Biochemist: The target is a type II toxin-antitoxin system prevent-host-death family antitoxin from Demequina, possibly just one domain of it.

Target sequence: MTATSDYPSMADARASLAAVLDAAAAGGAVTIGRRGRPASAVVGAEQLRAFLARSVPSRAQVLVEDDGFVLLLEGSPFVSEGETLDDAVTEMILALREYAEDWVDHLHAASNHEQSWGLVNLVRLSDDGQLAGWLTA

Starting minibinder: MSRDEVFEEAFKLLKEGKLDEMFELLEKEGFTMPEFNYWLLINVPRDMWNSAGEWYEKYLEWKRRR

Predicted complex (target, then binder):
């Protein structure tokens, strides 16, 4: 059973798109219905990013080696190496972005990757500085 | 061996618990642990993700003693 939507159809949402975006920017999750399909929500991008950053911990750990730094995210196979911590963080961000691209492209449909929705959308909504802060917090 | 063939063999060794042989294979073929870990992330069922993360400390120990 589909919950009642703020805009029951695509046509309703299209006719009021500015109002949809304004309401989302003000902090509301605006729902848009589609016949026979799950409803969608429009939310403020920064509000969602901030929520995901608090809700999806990086679990980052730093290991110091003879010739550099290793950064790993506990509970996952994400690992990077660098001569400096900044280098390792940069390489981790590249790996996360590559994964997020692969996820959107095809991995989201694989049962072993569907739980990555939060991580992937945090990565996609964040700039490099925000991700670096999330990794080092 | 191709990149995928090396990583498939490395994963077989990982599943068998033959970590030193896995590390030697990857080093011999010129691949880094981050490269192998990314391949695992893409190609391996989620329950093996956790196992892959757990062996990394043993890799660092192997690297120091070789």
């Amino acid at each position: 059973m589909t919950a009642t939507s703020d805009y029951p159809s695509m046509a309703d949402a299209r006719a009021s798109l500015a109002a949809v975006l304004d309401a989302a920017a003000a902090g509301g999750a605006v729902t848009i219905g589609r016949r026979g399909r799950p409803a969608s929500a429009v939310v403020g991008a920064e509000q969602l990013r901030a929520f995901l950053a608090r809700s999806v911990p990086s679990r980052a750990q730093v290991l110091v080696e003879d010739d550099g730094f290793v950064l790993l995210l506990e509970g996952s196979p994400f690992v990077s190496e660098g001569e400096t911590l900044d280098d390792a963080v940069t390489e981790m961000i590249l790996a996360l972005r590559e994964y997020a691209e692969d996820w959107v492209d095809h991995l989201h449909a694989a049962s072993n990757h569907e739980q990555s929705w939060g991580l992937v959308n945090l990565v996609r909504l964040s700039d490099d500085g925000q991700l670096a802060g999330w990794l080092t917090a | 061996m191709s990149r995928d063939e090396v990583f498939e063999e490395a994963f077989k060794l990982l599943k068998e618990g033959k970590l030193d042989e896995m590390f030697e294979l990857l080093e011999k073929e010129g691949f880094t642990m981050p490269e192998f870990n990314y391949w695992l992330l893409i190609n391996v069922p989620r329950d093996m993700w956790n196992s892959a993360g757990e062996w990394y400390e043993k890799y660092l120990e192997w690297k120091r003693r070789r």

Structural biologist: Every structure and outcome here is a computed prediction, not an experimental measurement.

Biochemist: Relative to the starting design, would P45S+W49F+N50T be expected to raise or lower binding?

Structural biologist: Lower it, most likely. The binder's Trp49, in helix 4, rests against the target's Pro77 and His113, while its Pro45 and Asn50 only graze the target. The mutant cannot be placed reliably. Shrinking the tryptophan is a plausible cause, but the swaps come together.

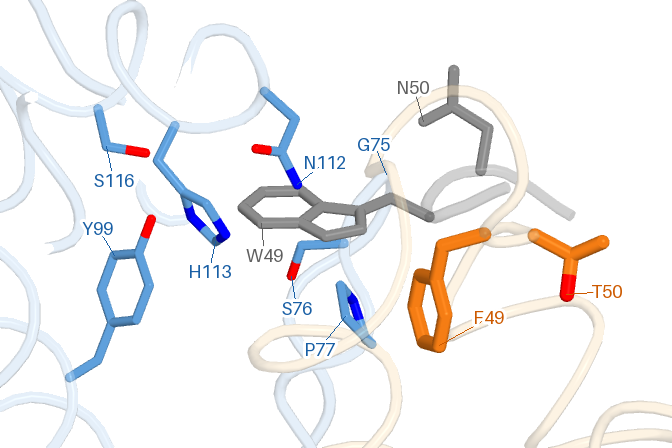
W49F and N50T, laid onto the earlier pose near the target's Pro77 and His113, with old side chains gray, new ones orange and target residues blue. The close-ups each come from a single predicted structure, whose polar contacts are dashed; only those that persist from model to model count as bonds in the text.

Biochemist: Where does R46Y land in the predictions?

Structural biologist: On par with the start, which we keep. Arginine and tyrosine at this binder loop position both lean on the target's Asn112, so the charge seems dispensable.

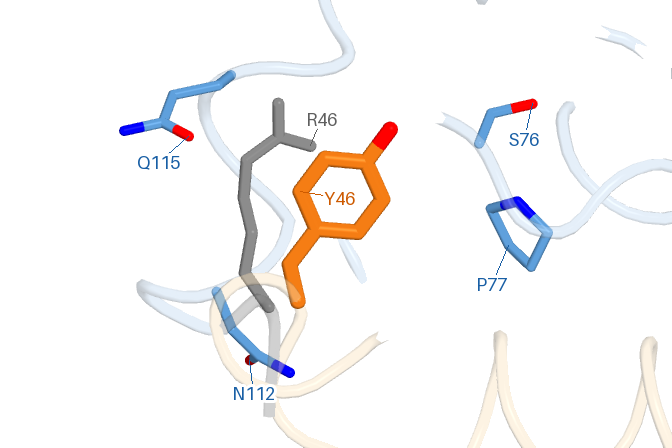
R46Y beside the target's Asn112 and Gln115.

Biochemist: What is the verdict on Y38F: help, hindrance or neither?

Structural biologist: A predicted help, and it becomes the best design so far. The binder's Tyr38, in helix 3, hydrogen-bonds to the target's Asp102 and Tyr99 backbone. Phenylalanine gives up those bonds but stays against Glu98, while the binder's Leu40 and Ile42 gain contact with the target's Pro77 and Asp102. Perhaps removing the hydroxyl lets the helix settle better.

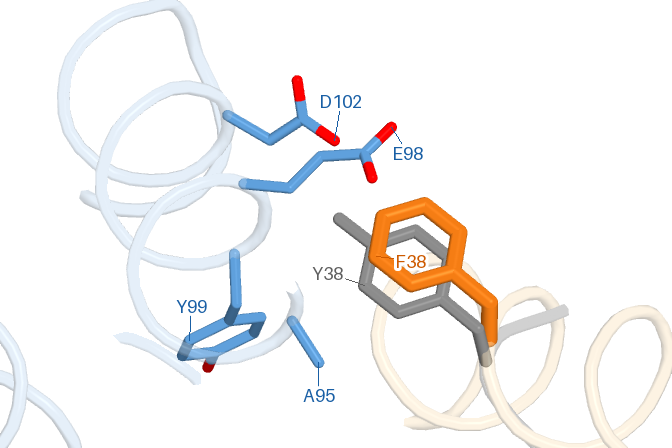
Y38F among the target's Ala95, Glu98, Tyr99 and Asp102.

Biochemist: Consider W49V. Does it raise, lower or preserve predicted binding?

Structural biologist: Lowers it. The binder's Trp49 now spans the target's Ser76, Pro77, Phe78 and Tyr99, and with valine no dependable binding arrangement emerges. A small branched side chain probably cannot cover what the broad indole ring does.

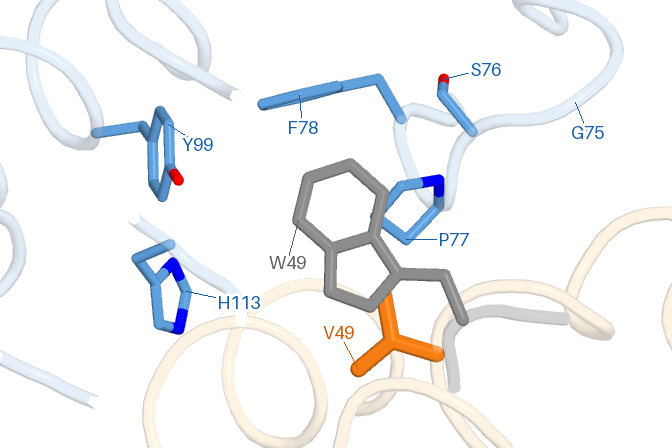
W49V facing the target's Ser76, Pro77, Phe78 and Tyr99.

Biochemist: Is A52G+E57K predicted to bind more strongly?

Structural biologist: No, it appears weaker. In helix 4, the binder's Ala52 touches the target's Pro77 and forms a backbone hydrogen bond with Ser76; glycine only skims that loop. The binder's Lys57 keeps glutamate's contact with the target's Leu63 and adds a hydrogen bond to Gln61. Glycine may loosen the helix, though neither swap is isolated.

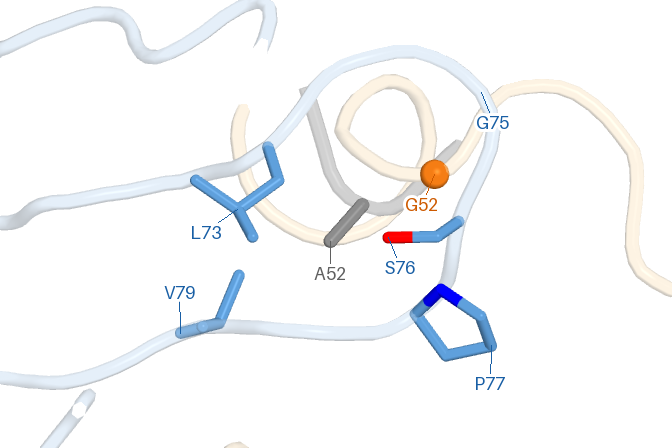
A52G beside the target's Gly75, Ser76 and Pro77.

Biochemist: Would P45Q be expected to raise or lower binding?

Structural biologist: Lower it, most likely. Both side chains merely brush the target around Asn112, but the binder's nearby Asp47 loses its hydrogen bond to that residue. Proline's rigidity may hold the binder's loop in shape.

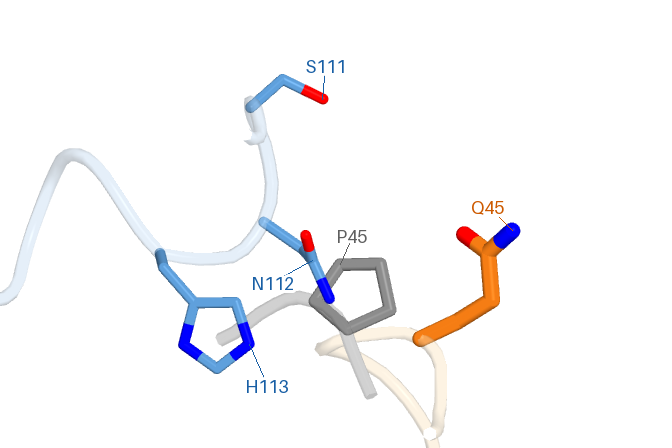
P45Q near the target's Ser111, Asn112 and His113.

Biochemist: Where does F38H+G53F+Y56W land against the best design so far?

Structural biologist: Far below it in the predictions, with no trustworthy placement. The binder's Phe38 turns more polar, its Gly53 gains a ring near the target's Leu72, and its Tyr56 loses the hydroxyl suited to bonding with the target's Glu81. Crowding along helix 4 is plausible, but I cannot single out a swap.

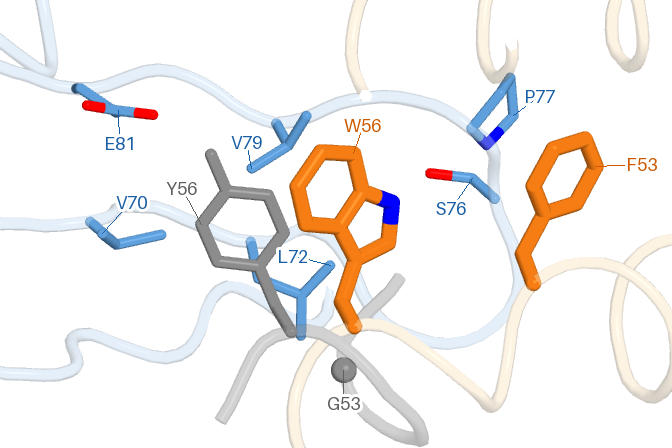
Y56W and G53F near the target's Val70, Leu72, Val79 and Glu81.

Biochemist: Is R46P+G53S a help, a hindrance or neither?

Structural biologist: A predicted help, and both swaps carry forward. Arg46 in the binder's loop touches the target's Asn112 and Gln115; proline sits against His113 and Gln115. The binder's Ser53 makes only light contact, while its Tyr56 gains the target's Leu72. A stiffer loop or a steadier helix without glycine could each contribute.

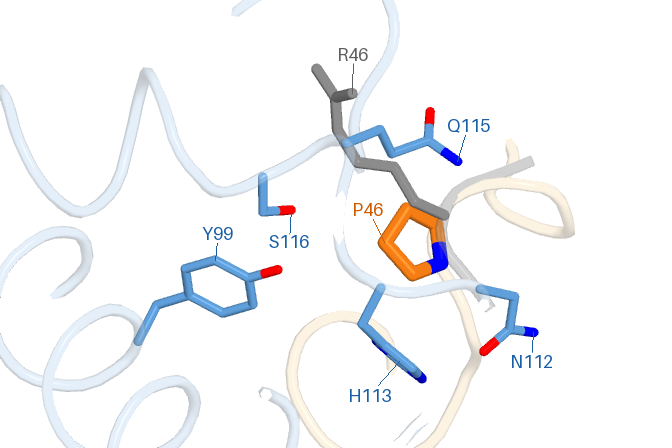
R46P beside the target's Asn112, His113 and Gln115.

Biochemist: Take Y59K. Does it raise, lower or preserve predicted binding?

Structural biologist: Lowers it sharply. Either side chain at this helix 4 position hardly reaches the target's Glu81, so direct contacts explain little. The binder's Ser51 loses its hold on the target's Gly75, and Pro46 parts from the target's Gln115. The tyrosine may support the binder's own fold.

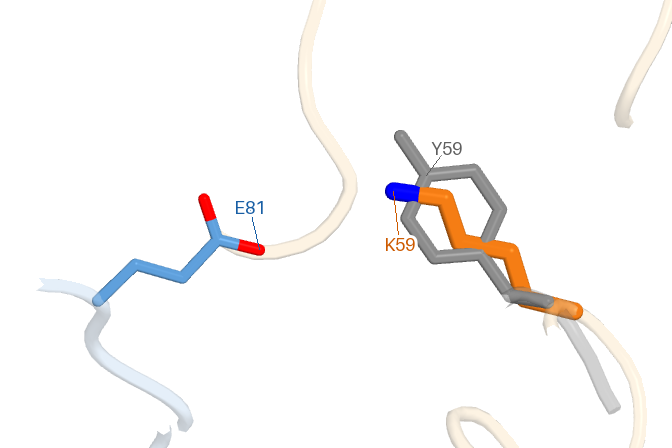
Y59K near the target's Glu81.

Biochemist: Is L26V predicted to bind more strongly?

Structural biologist: No, it appears comparable, so leucine stays. Neither side chain at this position in the binder's helix 2 makes lasting contact with the target.

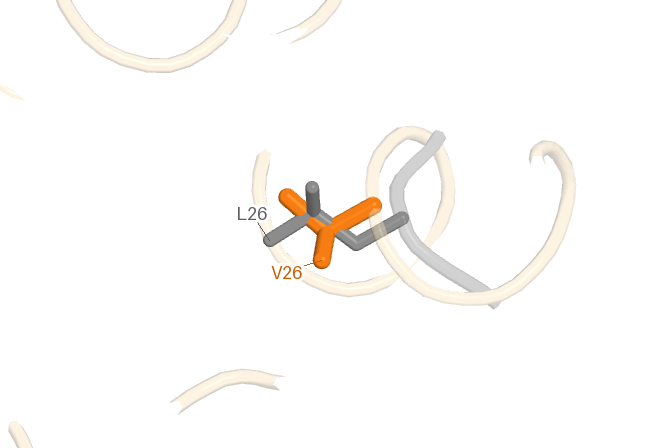
L26V, with no target residue close enough to draw.

Biochemist: Would D47S be expected to raise or lower binding?

Structural biologist: Lower it, most likely. Asp47 in the binder's loop grazes the target's Asn112 and Gln115, and serine loses touch with them. Such faint contacts don't readily explain the drop.

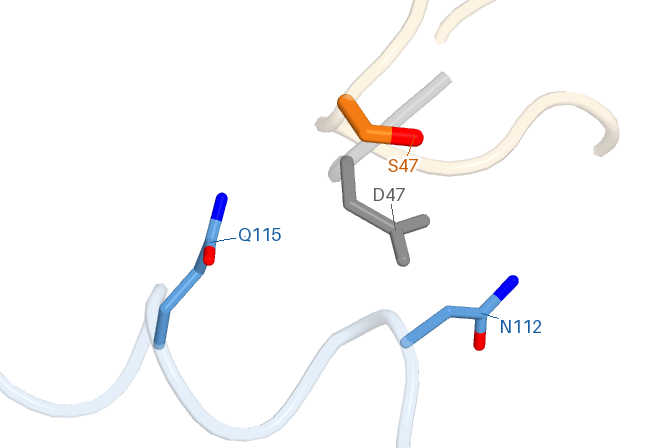
D47S near the target's Asn112 and Gln115.

Biochemist: Where does S51T+A52M land in the predictions?

Structural biologist: Below the best design so far. The binder's Ser51 hydrogen-bonds to the backbone of the target's Gly75, whereas threonine makes no lasting contact. Methionine keeps Ala52's contact with the target's Pro77 but loses the backbone bond to Ser76. Extra bulk from either swap may disturb this close fit.

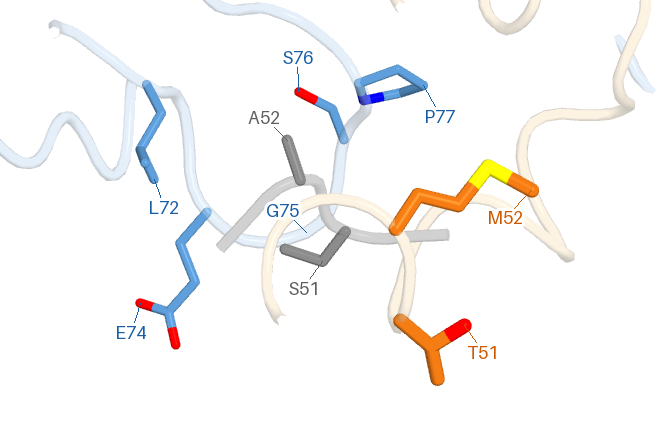
A52M and S51T along the target's Gly75, Ser76 and Pro77.

Biochemist: Your verdict on L41A: help, hindrance or neither?

Structural biologist: A predicted help, and we keep it. Leu41, in the binder's helix 3, meets the target's Pro77, Phe78 and Tyr99; alanine retains Phe78 and Tyr99. The binder's Pro34, Ile42 and Trp49 gain contact with the target's Val79, Tyr99 and Phe78, respectively. The smaller side chain probably lets its neighbors close in.

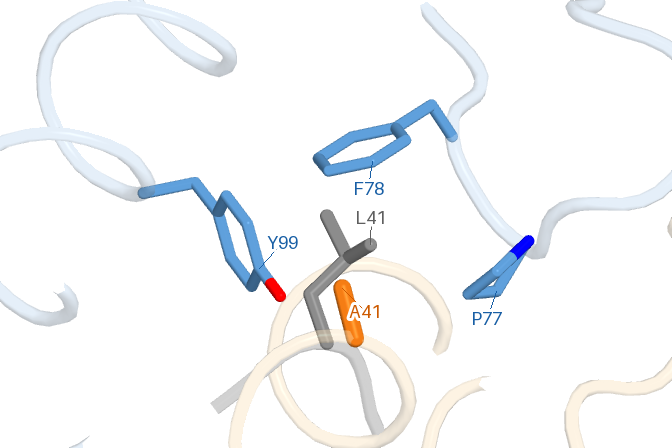
L41A facing the target's Pro77, Phe78 and Tyr99.

Biochemist: Consider E8R+E57K. Does it raise, lower or preserve predicted binding?

Structural biologist: Lowers it. Position 8, in the binder's helix 1, stays clear of the target. Lys57 trades glutamate's contact with the target's Leu63 for a hydrogen bond to Gln61 and a salt bridge with Glu74. Meanwhile, the binder's Ser51 and Ala52 lose their backbone partners in the target, and Ser53 bonds to the target's Leu73 and Gly75 instead. A new salt bridge evidently guarantees nothing.

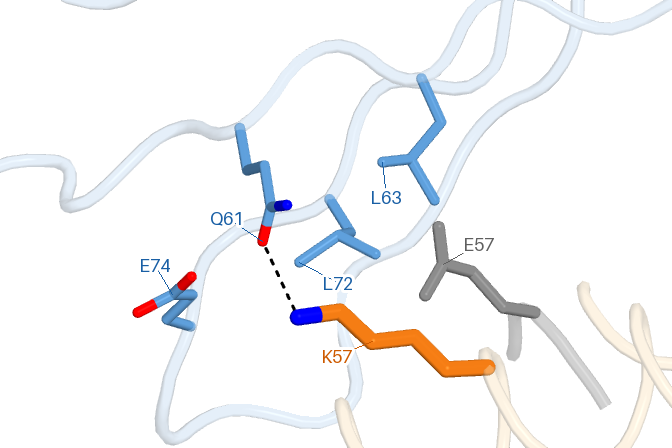
E57K among the target's Gln61, Leu63, Leu72 and Glu74.

Biochemist: Is E27A+E57K predicted to bind more strongly?

Structural biologist: No, it appears weaker. Position 27, in the binder's helix 2, is also off the interface. Lys57 again bonds to the target's Gln61, without the salt bridge, and the same backbone bonds rearrange. That suggests the lysine drives the shift, although it never appears alone.

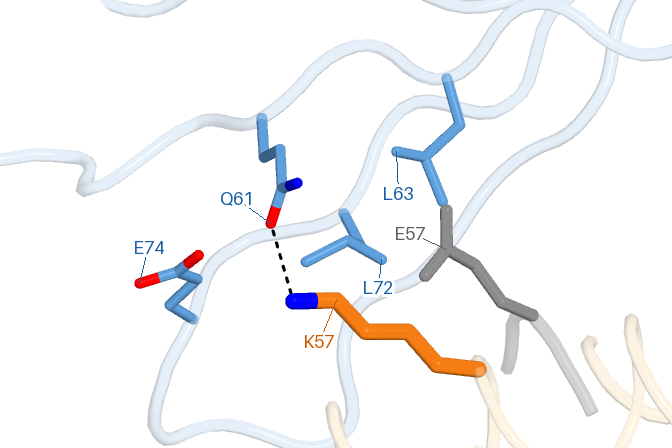
E57K near the target's Gln61, Leu63 and Glu74.

Biochemist: Would F38K be expected to raise or lower binding?

Structural biologist: Lower it, and by a lot. The binder's Phe38 now covers the target's Ala95, Glu98 and Tyr99. Lysine forms a salt bridge with Glu98 but abandons the others, and the binder's Ile42 also loses Tyr99. Despite its acidic residues, this target helix seems to prefer a nonpolar ring.

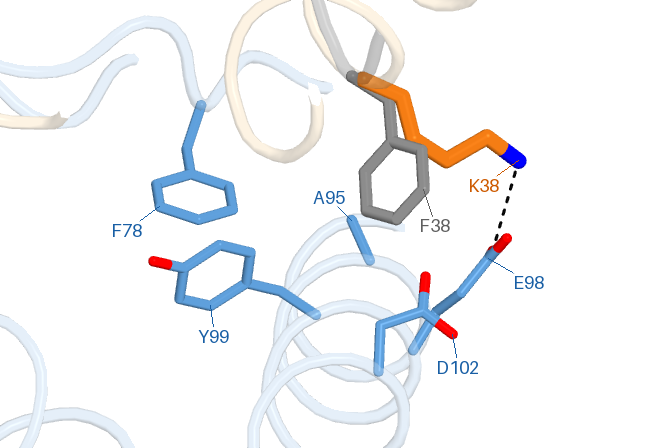
F38K against the target's Ala95, Glu98 and Tyr99.

Biochemist: Where does I42V+P45R+A52F land in the predictions?

Structural biologist: Far below the best design so far. The binder's Val42 contacts the target's Leu107 instead of Tyr99 and Asp102, and Arg45 keeps proline's contact with the target's Asn112. Phe52 scarcely reaches the target's Pro77 and loses the backbone bond to Ser76. The ring may be too large there, but any of the swaps could contribute.

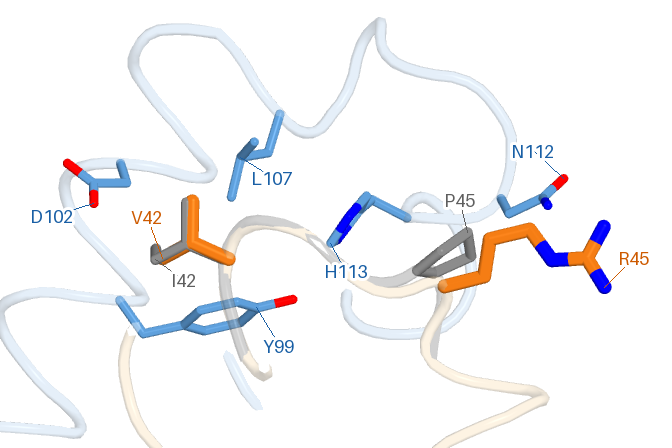
I42V and P45R near the target's Tyr99, Asp102, Leu107 and Asn112.

Biochemist: Is P34K+N37M+E57K a help, a hindrance or neither?

Structural biologist: A predicted help, and all three carry forward. In the binder's helix 3, Lys34 keeps proline's contact with the target's Glu81, drops Val79 and adds a salt bridge to Glu91. Met37 replaces asparagine against the target's Pro77 and Val79, a better chemical match for those nonpolar residues. Lys57 leaves the target's Leu63 for Gln61 and Leu72. The earlier backbone rearrangement recurs, so it cannot be decisive by itself. The helix 3 swaps may supply the gain, but none is isolated.

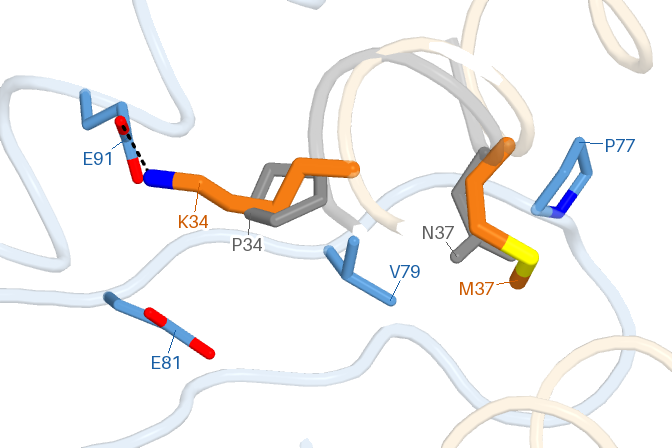
P34K and N37M near the target's Pro77, Val79, Glu81 and Glu91.

Biochemist: Is I42V alone predicted to bind more strongly?

Structural biologist: No, it appears comparable, so isoleucine stays. The binder's Ile42 rests on the target's Tyr99 and Asp102, while valine only brushes them. This tolerance hints that P45R or A52F mattered more in the earlier triple mutant, though the background differs.

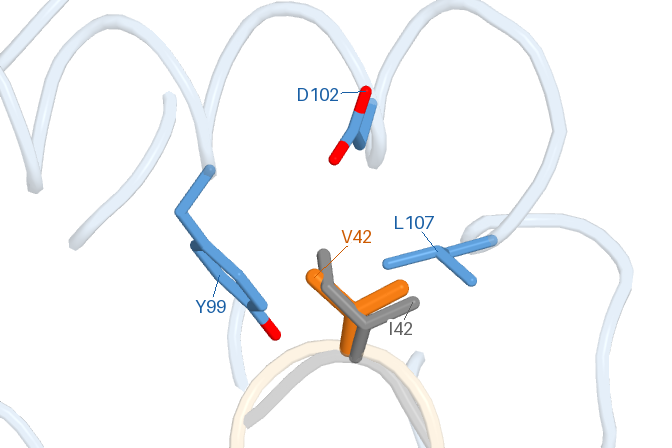
I42V beside the target's Tyr99, Asp102 and Leu107.

Biochemist: Which design comes out best overall?

Structural biologist: The one carrying P34K+N37M+Y38F+L41A+R46P+G53S+E57K. It is predicted to bind far better than the start, with a confidently modelled interface.

Final sequence: MSRDEVFEEAFKLLKEGKLDEMFELLEKEGFTMKEFMFWLAINVPPDMWNSASEWYKKYLEWKRRR

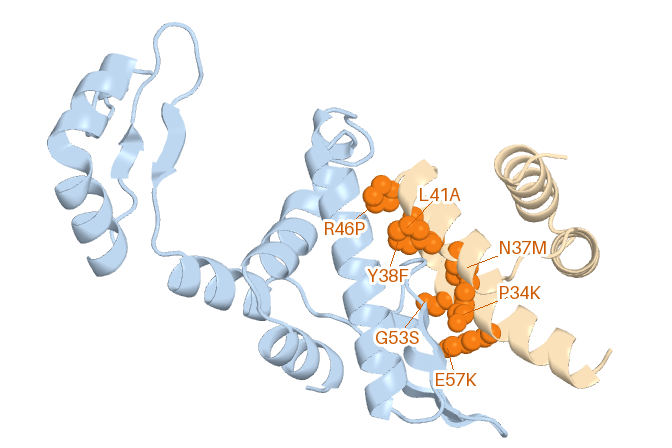
The final complex, with the target pale blue, the binder pale orange and side chains that differ from the start as orange spheres.

Biochemist: What does this target want from a binder?

Structural biologist: The predictions favor nonpolar coverage of the target's Pro77, Phe78 and Tyr99. On the binder, that means a broad tryptophan at 49, phenylalanine at 38 and a small alanine at 41, with isoleucine or valine at 42. The binder's Tyr56 extends the interface across the target's Val70, Leu72 and Val79 and hydrogen-bonds to Glu81.

Lys34, Met37 and Lys57 are favored as a group in the binder, as are Pro46 and Ser53. Its Pro45, Asp47 and Tyr59 are worth keeping despite modest contacts, and alanine at 52 appears to suit the target's nearby loop, though it only changes alongside other swaps.

The predictions argue against shrinking the binder's Trp49, putting lysine at 38 or 59 and, more tentatively, adding bulk at 51 to 53. Above all, they discourage trading a well-seated aromatic ring for a salt bridge.